A phenylalanine exposed on a helix, with an aspartate and an arginine about a turn further along, marks this site on an HPF/RaiA family ribosome-associated protein from Planctomycetaceae. The binder is an antibody Fv. All structures and outcomes here are computed predictions, and real binding may differ.

Target: MNIQIIDRHLGIRQHQRNHIDRCLQFAFDRFSTHVNDIDISLADVNGPKGGEDVQCRIRISLHGTGELIVEGKGSTVEAVVAETADRAALAVSRRIDRLRNVQGTSMSGQ

Starting design: VH: EVQLVESGGGLVQPGGSLRLSCAASGFTYNGNRMHWVRQAPGKGLEWVASISGSGEYTSYADSVKGRFTISADTSKNTAYLQMNSLRAEDTAVYYCARSKSLPSPSGLEYVMAYWGQGTLVTVSS VL: DIQMTQSPSSLSASVGDRVTITCRASQSIGSYLAWYQQKPGSAPSLLIYSASNLQSGVPSRFSGSRSGTDFTLTISSLQPEDFATYYCQQYLPSPVFTFGQGTKVEIK

The predicted pose of the binder on its target:
Amino acid sequence: MNIQIIDRHLGIRQHQRNHIDRCLQFAFDRFSTHVNDIDISLADVNGPKGGEDVQCRIRISLHGTGELIVEGKGSTVEAVVAETADRAALAVSRRIDRLRNVQGTSMSGQ
Amino acid sequence: EVQLVESGGGLVQPGGSLRLSCAASGFTYNGNRMHWVRQAPGKGLEWVASISGSGEYTSYADSVKGRFTISADTSKNTAYLQMNSLRAEDTAVYYCARSKSLPSPSGLEYVMAYWGQGTLVTVSS
Amino acid sequence: DIQMTQSPSSLSASVGDRVTITCRASQSIGSYLAWYQQKPGSAPSLLIYSASNLQSGVPSRFSGSRSGTDFTLTISSLQPEDFATYYCQQYLPSPVFTFGQGTKVEIK
Repeated sequence: MNIQIIDRHLGIRQHQRNHIDRCLQFAFDRFSTHVNDIDISLADVNGPKGGEDVQCRIRISLHGTGELIVEGKGSTVEAVVAETADRAALAVSRRIDRLRNVQGTSMSGQ
Repeated sequence: EVQLVESGGGLVQPGGSLRLSCAASGFTYNGNRMHWVRQAPGKGLEWVASISGSGEYTSYADSVKGRFTISADTSKNTAYLQMNSLRAEDTAVYYCARSKSLPSPSGLEYVMAYWGQGTLVTVSS
Repeated sequence: DIQMTQSPSSLSASVGDRVTITCRASQSIGSYLAWYQQKPGSAPSLLIYSASNLQSGVPSRFSGSRSGTDFTLTISSLQPEDFATYYCQQYLPSPVFTFGQGTKVEIK
């Protein structure tokens, strides 16, 4: 599972890169046999309204099942990455469950 | 039903080492996260370390980084905390905690839903 | 690090009182906030996750709410078994977790 962080002019510092890496590692740990690549891009979406000026886009490349794209917006890198990664992990879980139903294989937590 | 039992606490001198264990039972293993949280006498809760369900990924509080190592033996459903270079300020009850199981419609749950009884570590001359 | 400022540090109340405890995050944590109850001599137990969701088995007199970075735990009618210390915790999933300092609730 390879993680690539793409900074689109946001100015991500090293401690934020460490946060992003760790967040994605923990979020996708249980899917490691199904996930090839994760690309996360972060951008400053400066509009006239304040508050939600960080956009996060996560692209997950799945072995044999194509890809998923999940987007989020928020006020801090840490929170928007966490929220977007959580939704992305849920989307991956649902995709794998659909494949398990077709193939009769269980990925199961619990 | 899920049960967590900590062991390995005791009295140790400053600079010494101790290994804590957290044995989990009563669930089908599914890669849930394990955590260590400590509480100094009369004080609040302090997170110490976390490990992913596979055991591959770890995270540490700055106060213990470089001195403590969290690990897991998934075949025994057991997490460990190796504590080296112990200091008086490490004196605490050490709890192990476990995140909720998957799958869940809400996805990943990081909350500490299950707690052990704690094991006391005393670091004193 | 994300600091969690919890208030008050202690309070005394009578059975039947409405009790509120607040917790403020130093930056946005979304709804990644949990509340724990710890009775004397026992491990903490989870009350609330995701700011407002009651953990299974928790009495309905407990509730949580969020307004921005401000979080509130409310006990609508205090019971004798609610004598405990309460902690908030941010749990953003990159996991560097922090707890509030705790609120001790004493029953008169």

The prefixes H: and L: mark the binder's heavy and light chains, and target residues have none. Numbering runs sequentially along each chain.

At the start, H:Arg33, H:Ser52, H:Tyr57 and L:Pro95 surround Phe26. In CDR-H2, H:Ser52, H:Gly53 and H:Ser54 hydrogen-bond to Asp29. Along another helical stretch, L:Tyr32 bonds to Asp86 and the Ala82 backbone, and H:Leu108 rests on Ala89. Each variant is built on the best design so far, the working design, and compared with it.

H:N30K+L:S28I ranks far worse. Position H:30, in CDR-H1, has no lasting target contact with either side chain, and L:28, in CDR-L1, only grazes the surface around Ser75. The bond from H:Ser52 to Asp29 disappears, which suggests an indirect effect that cannot be assigned to either mutation.

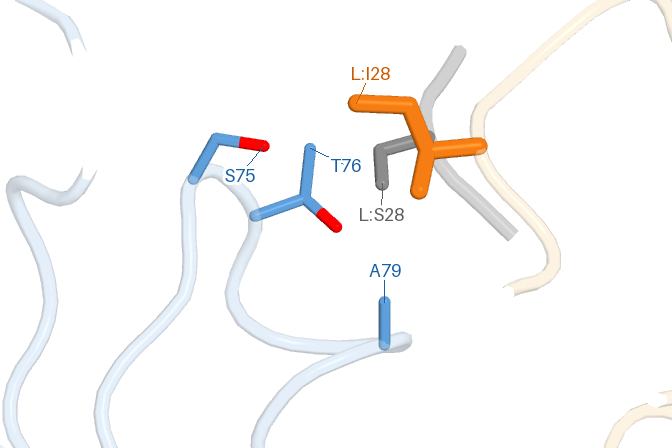
L:S28I near Ser75, Thr76 and Ala79, with the old side chain gray, the new one orange and target residues blue. Here and below, any dashes link polar atoms that lie close in one sampled model; the text goes by what most predictions agree on, which may be fewer bonds.

L:P93G is predicted to be strongly deleterious. This CDR-L3 proline lies against Ala82, and with glycine the complex has no reliable pose. Exchanging the most constrained residue for the most flexible probably loosens the loop.

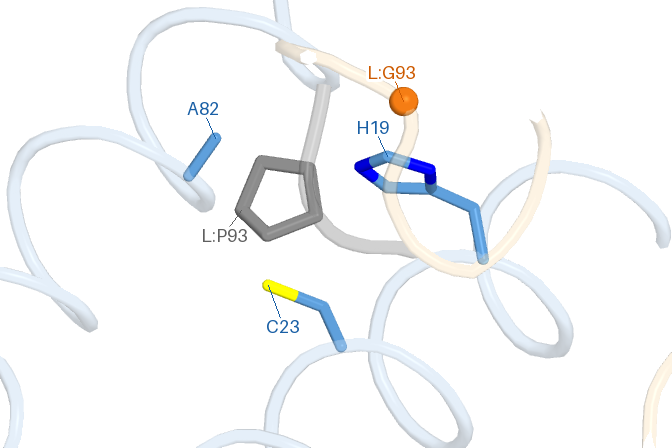
L:P93G with His19, Cys23 and Ala82.

H:S54R is predicted to bind much worse. Serine holds Asp29 through both backbone and hydroxyl, whereas the arginine variant cannot be placed with confidence. A small hydrogen-bond donor seems to suit this aspartate better than a long side chain of opposite charge.

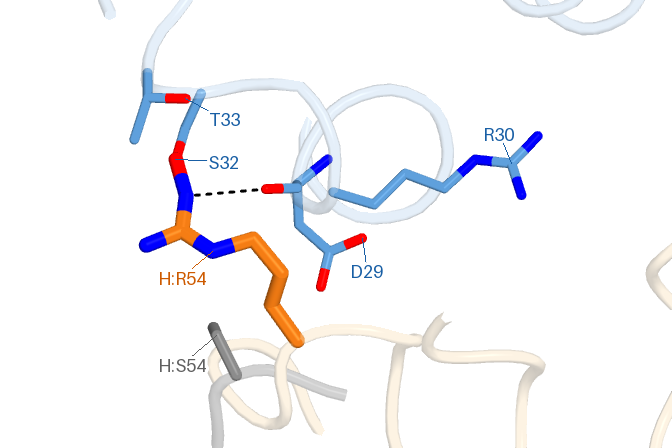
H:S54R beside Asp29, Arg30, Ser32 and Thr33.

H:G53L+H:G107D ranks far worse. Leucine keeps the backbone bond to Asp29 and adds packing on Arg30, which also gains a salt bridge from H:Glu109, so the contacts do not explain the drop. Losing either glycine might strain a loop, and H:Asp107 brings negative charge near Asp86.

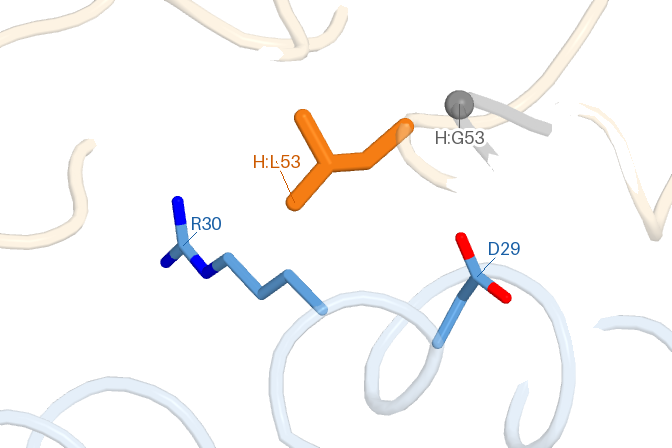
H:G53L next to Asp29 and Arg30.

L:S28I+L:P95L is predicted to be deleterious. Position L:28 stays peripheral, while L:Leu95 trades proline's contact with Phe26 for one with His19, which L:Ser94 no longer lies against. Uncovering Phe26 is a plausible cost, though neither mutation is tested alone.

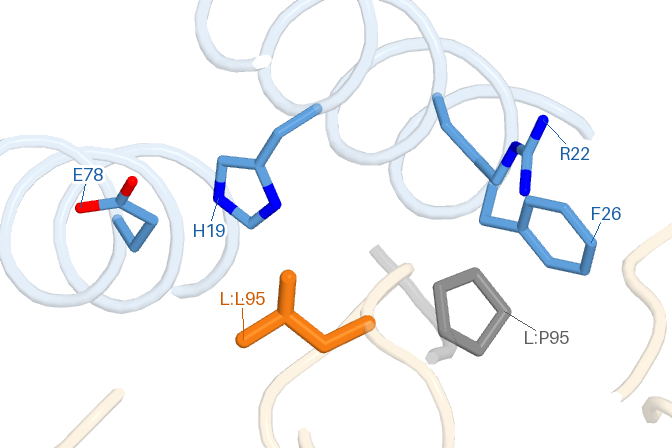
L:P95L among His19, Arg22, Phe26 and Glu78.

H:N32D+L:P93S ranks better and becomes the working design. Position H:32 has no stable target contact before or after, and L:Ser93 leaves Ala82 to brush His19. The surroundings rearrange: L:Leu92 settles on Ala79 and Ala82 and H:Ser50 meets Phe26, while L:Tyr32 loses its Ala82 contacts and L:Ser94 its packing on His19. The new packing may account for the gain, but the two mutations cannot be separated.

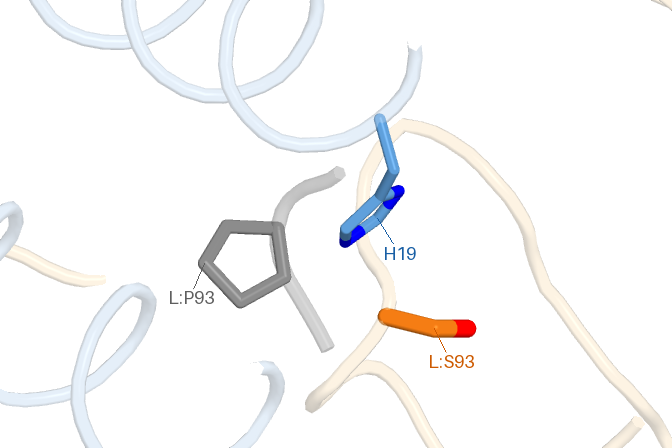
L:P93S near His19.

H:Y29F+H:Y57D is predicted to bind far worse. No dependable pose emerges. H:Tyr29 only skims Arg30, but H:Tyr57 spreads across Met1, Gln25, Phe26 and Asp29. Replacing that ring with a carboxylate beside Asp29 is the likelier cause.

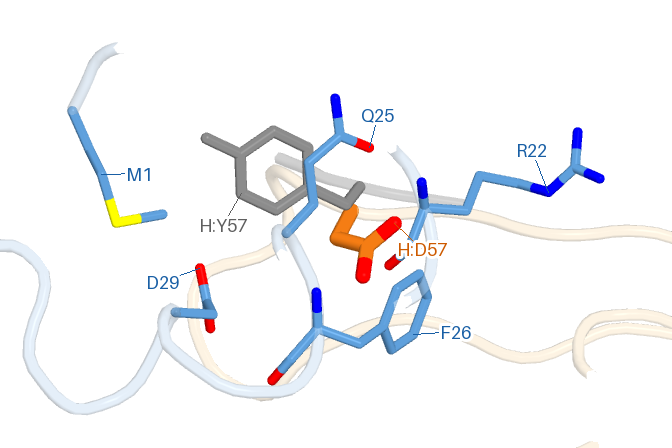
H:Y57D with Met1, Arg22, Gln25, Phe26 and Asp29.

H:Y57T+H:T58I also ranks far worse, and its placement is again uncertain. H:Thr58 makes only glancing contact with Arg22 and Phe26, so suspicion falls on position H:57. Threonine is uncharged, which hints that losing the broad ring is harmful even without repulsion.

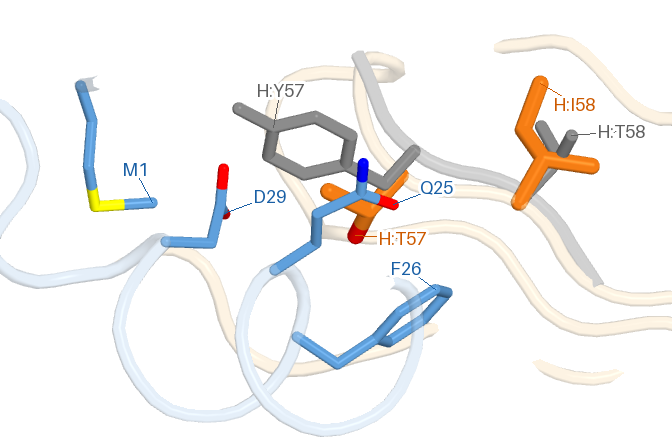
H:Y57T+H:T58I facing Met1, Gln25, Phe26 and Asp29.

H:S54R, now on the updated working design, is predicted to be deleterious. Arginine keeps the backbone bond to Asp29, lies along Asp29 and Arg30, and bonds to Ser32. However, Asp29 loses its bonds from the serine hydroxyl and the H:Gly53 backbone, and the new contacts apparently do not make up for them.

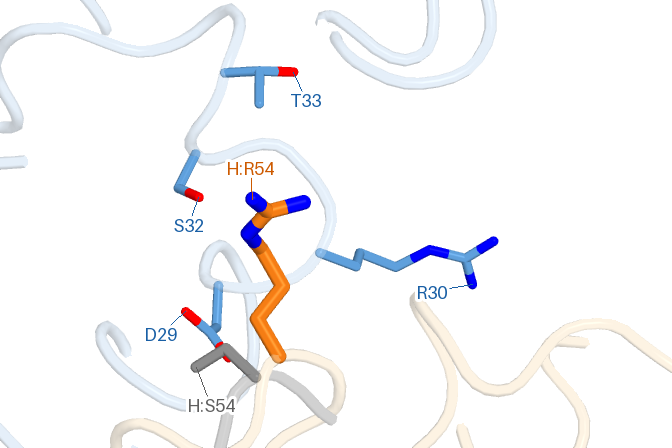
H:S54R in this background, with Asp29, Arg30, Ser32 and Thr33.

H:E109H+L:L92Q ranks much worse and yields no trustworthy pose. H:Glu109 hardly reaches Asp86, whereas L:Leu92 covers Ala79 and Ala82. A polar amide is probably a poor partner for those methyl groups, although the histidine may contribute.

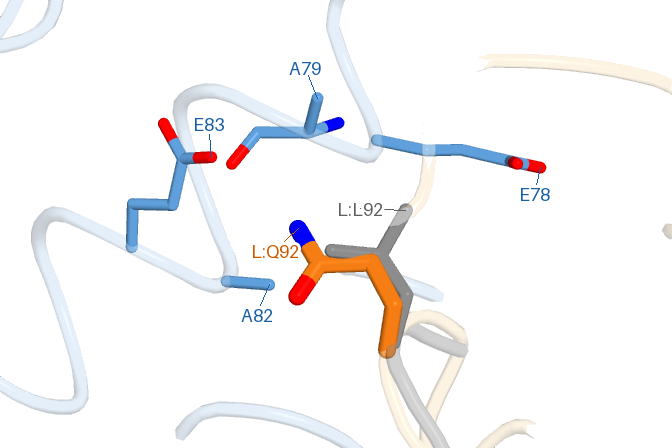
L:L92Q against Glu78, Ala79, Ala82 and Glu83.

L:P95R is predicted to be highly deleterious. Proline fits against Arg22 and Phe26, and with arginine the binding mode is unresolved. Bulk, positive charge near Arg22 and a freer backbone could all matter. Together with the earlier leucine variant, this argues for a compact, rigid residue.

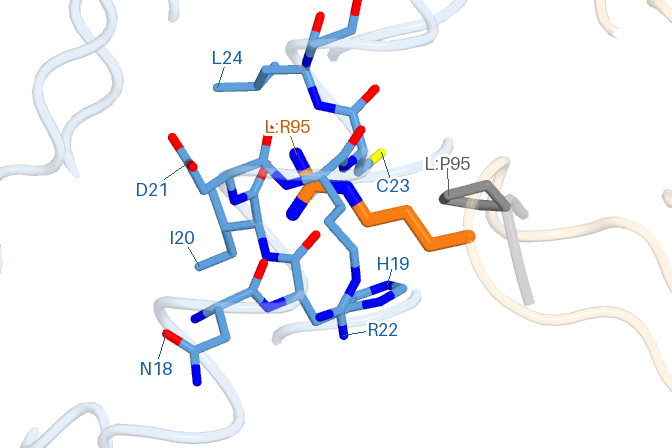
L:P95R beside the target stretch from Asn18 to Gln25.

H:R33P is predicted to bind better and is carried forward. Proline gives up arginine's hydrogen bond to the Phe26 backbone but still packs against that residue. Its neighbor H:Asp32 now forms a salt bridge with Arg30, and H:Leu108 reaches Phe31, although H:Glu109 comes close to the like-charged Asp86. Removing a long cation and stiffening CDR-H1 may let the loops settle around Arg30.

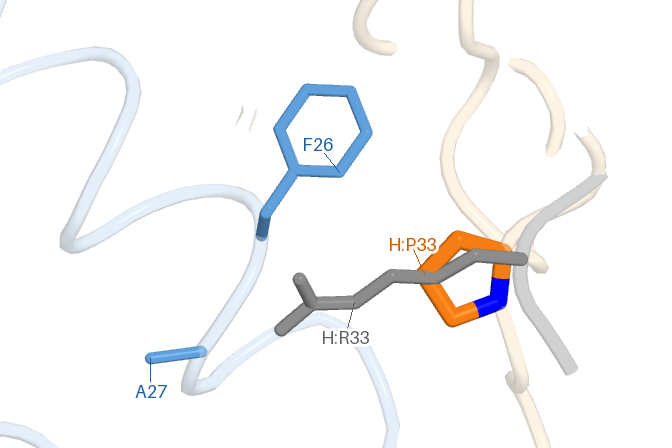
H:R33P with Phe26 and Ala27.

H:P103I is predicted to be neutral and is not kept. Isoleucine turns a marginal CDR-H3 contact with Leu90 into fuller packing, and H:Tyr57 picks up Met1, but H:Tyr110 leaves Ala27. These changes may cancel.

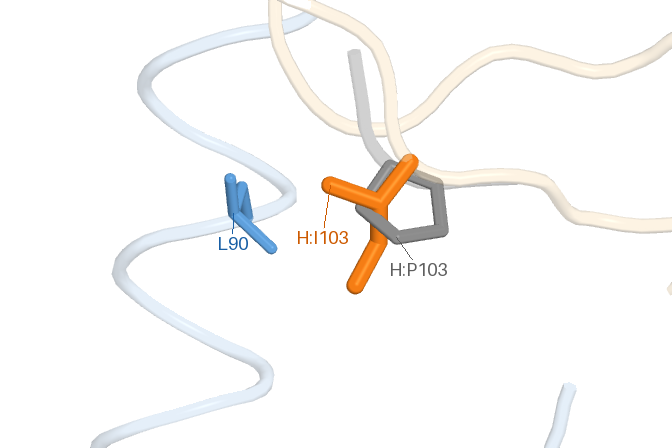
H:P103I next to Leu90.

H:G31N ranks about level, so the working design stands. Glycine scarcely meets Asp29 and Arg30, while asparagine leans on Arg30. This part of CDR-H1 seems to have room for a side chain without gaining from this one.

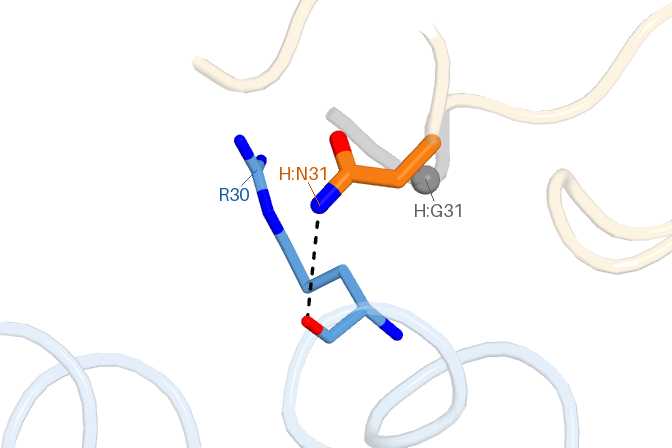
H:G31N beside Arg30.

L:Y32W+L:L92F is predicted to bind worse. Tryptophan retains the packing on Glu83 and Asp86 and the bond to Asp86, but lacks tyrosine's bond to the Ala82 backbone, which the working design has regained. Phenylalanine covers both alanines and extends to Glu78. Elsewhere, H:Tyr110 bonds to the Ala27 backbone and H:Lys65 approaches the like-charged Arg22. The lost bond, extra bulk or repulsion could each be responsible.

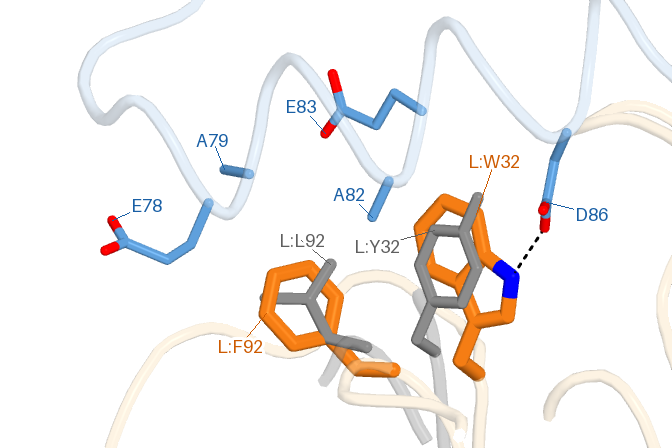
L:Y32W+L:L92F along Glu78, Ala79, Ala82, Glu83 and Asp86.

H:Y57W+L:Y32G ranks worse. Tryptophan covers Gln25, Phe26 and Asp29 as tyrosine does, while glycine abandons Ala82, Glu83 and Asp86. That light-chain loss is the more likely cause, and a new bond from H:Tyr110 to the Ala27 backbone does not rescue the variant.

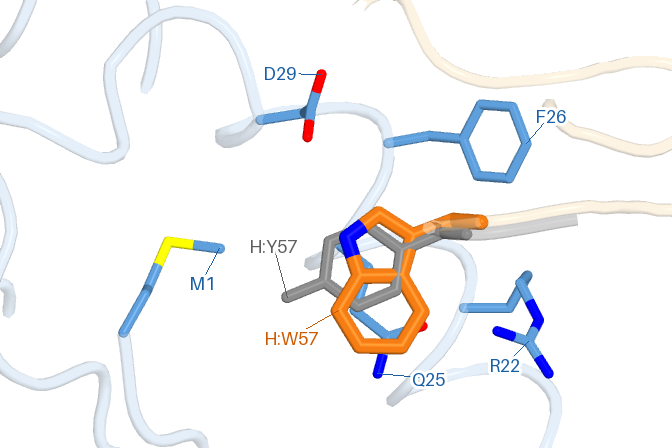
H:Y57W over Met1, Arg22, Gln25, Phe26 and Asp29.

The best design overall carries H:N32D+H:R33P+L:P93S. It ranks far better than the start, and its interface is predicted with confidence.

Final design: VH: EVQLVESGGGLVQPGGSLRLSCAASGFTYNGDPMHWVRQAPGKGLEWVASISGSGEYTSYADSVKGRFTISADTSKNTAYLQMNSLRAEDTAVYYCARSKSLPSPSGLEYVMAYWGQGTLVTVSS VL: DIQMTQSPSSLSASVGDRVTITCRASQSIGSYLAWYQQKPGSAPSLLIYSASNLQSGVPSRFSGSRSGTDFTLTISSLQPEDFATYYCQQYLSSPVFTFGQGTKVEIK

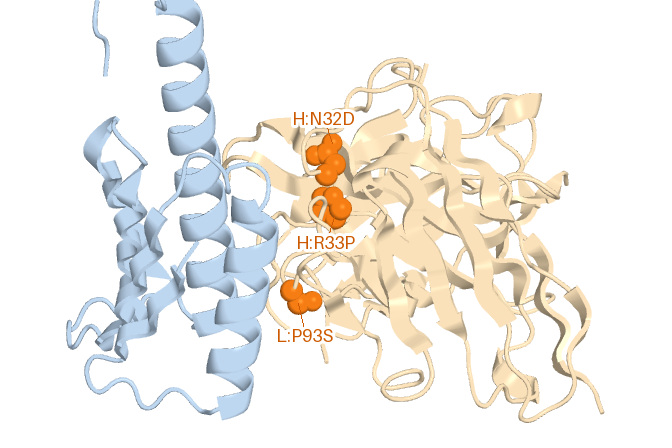
The final complex, with the target pale blue, the binder pale orange and side chains that differ from the start as orange spheres.

The predictions favor a binder that encloses Phe26 with an aromatic ring at H:57, compact prolines at H:33 and L:95, and small serines at H:50, H:52 and H:59. Asp29 is best served by short-range hydrogen bonds from H:Gly53 and H:Ser54. Arg30 pairs with an aspartate at H:32 once H:33 is proline, with support from H:Ser101 and H:Tyr110.

On the other helix, they favor leucine at L:92 over Ala79 and Ala82, and tyrosine at L:32 bonding to both Asp86 and the Ala82 backbone. H:Leu108, never varied here, supplies hydrophobic packing on Phe31, Ala89 and Leu90.

They disfavor arginine at H:54 or L:95 and glycine at L:93. Paired mutations also caution against small residues at H:57 or L:32 and a polar one at L:92. Extra contacts alone are a poor guide, since several variants add them and rank no better.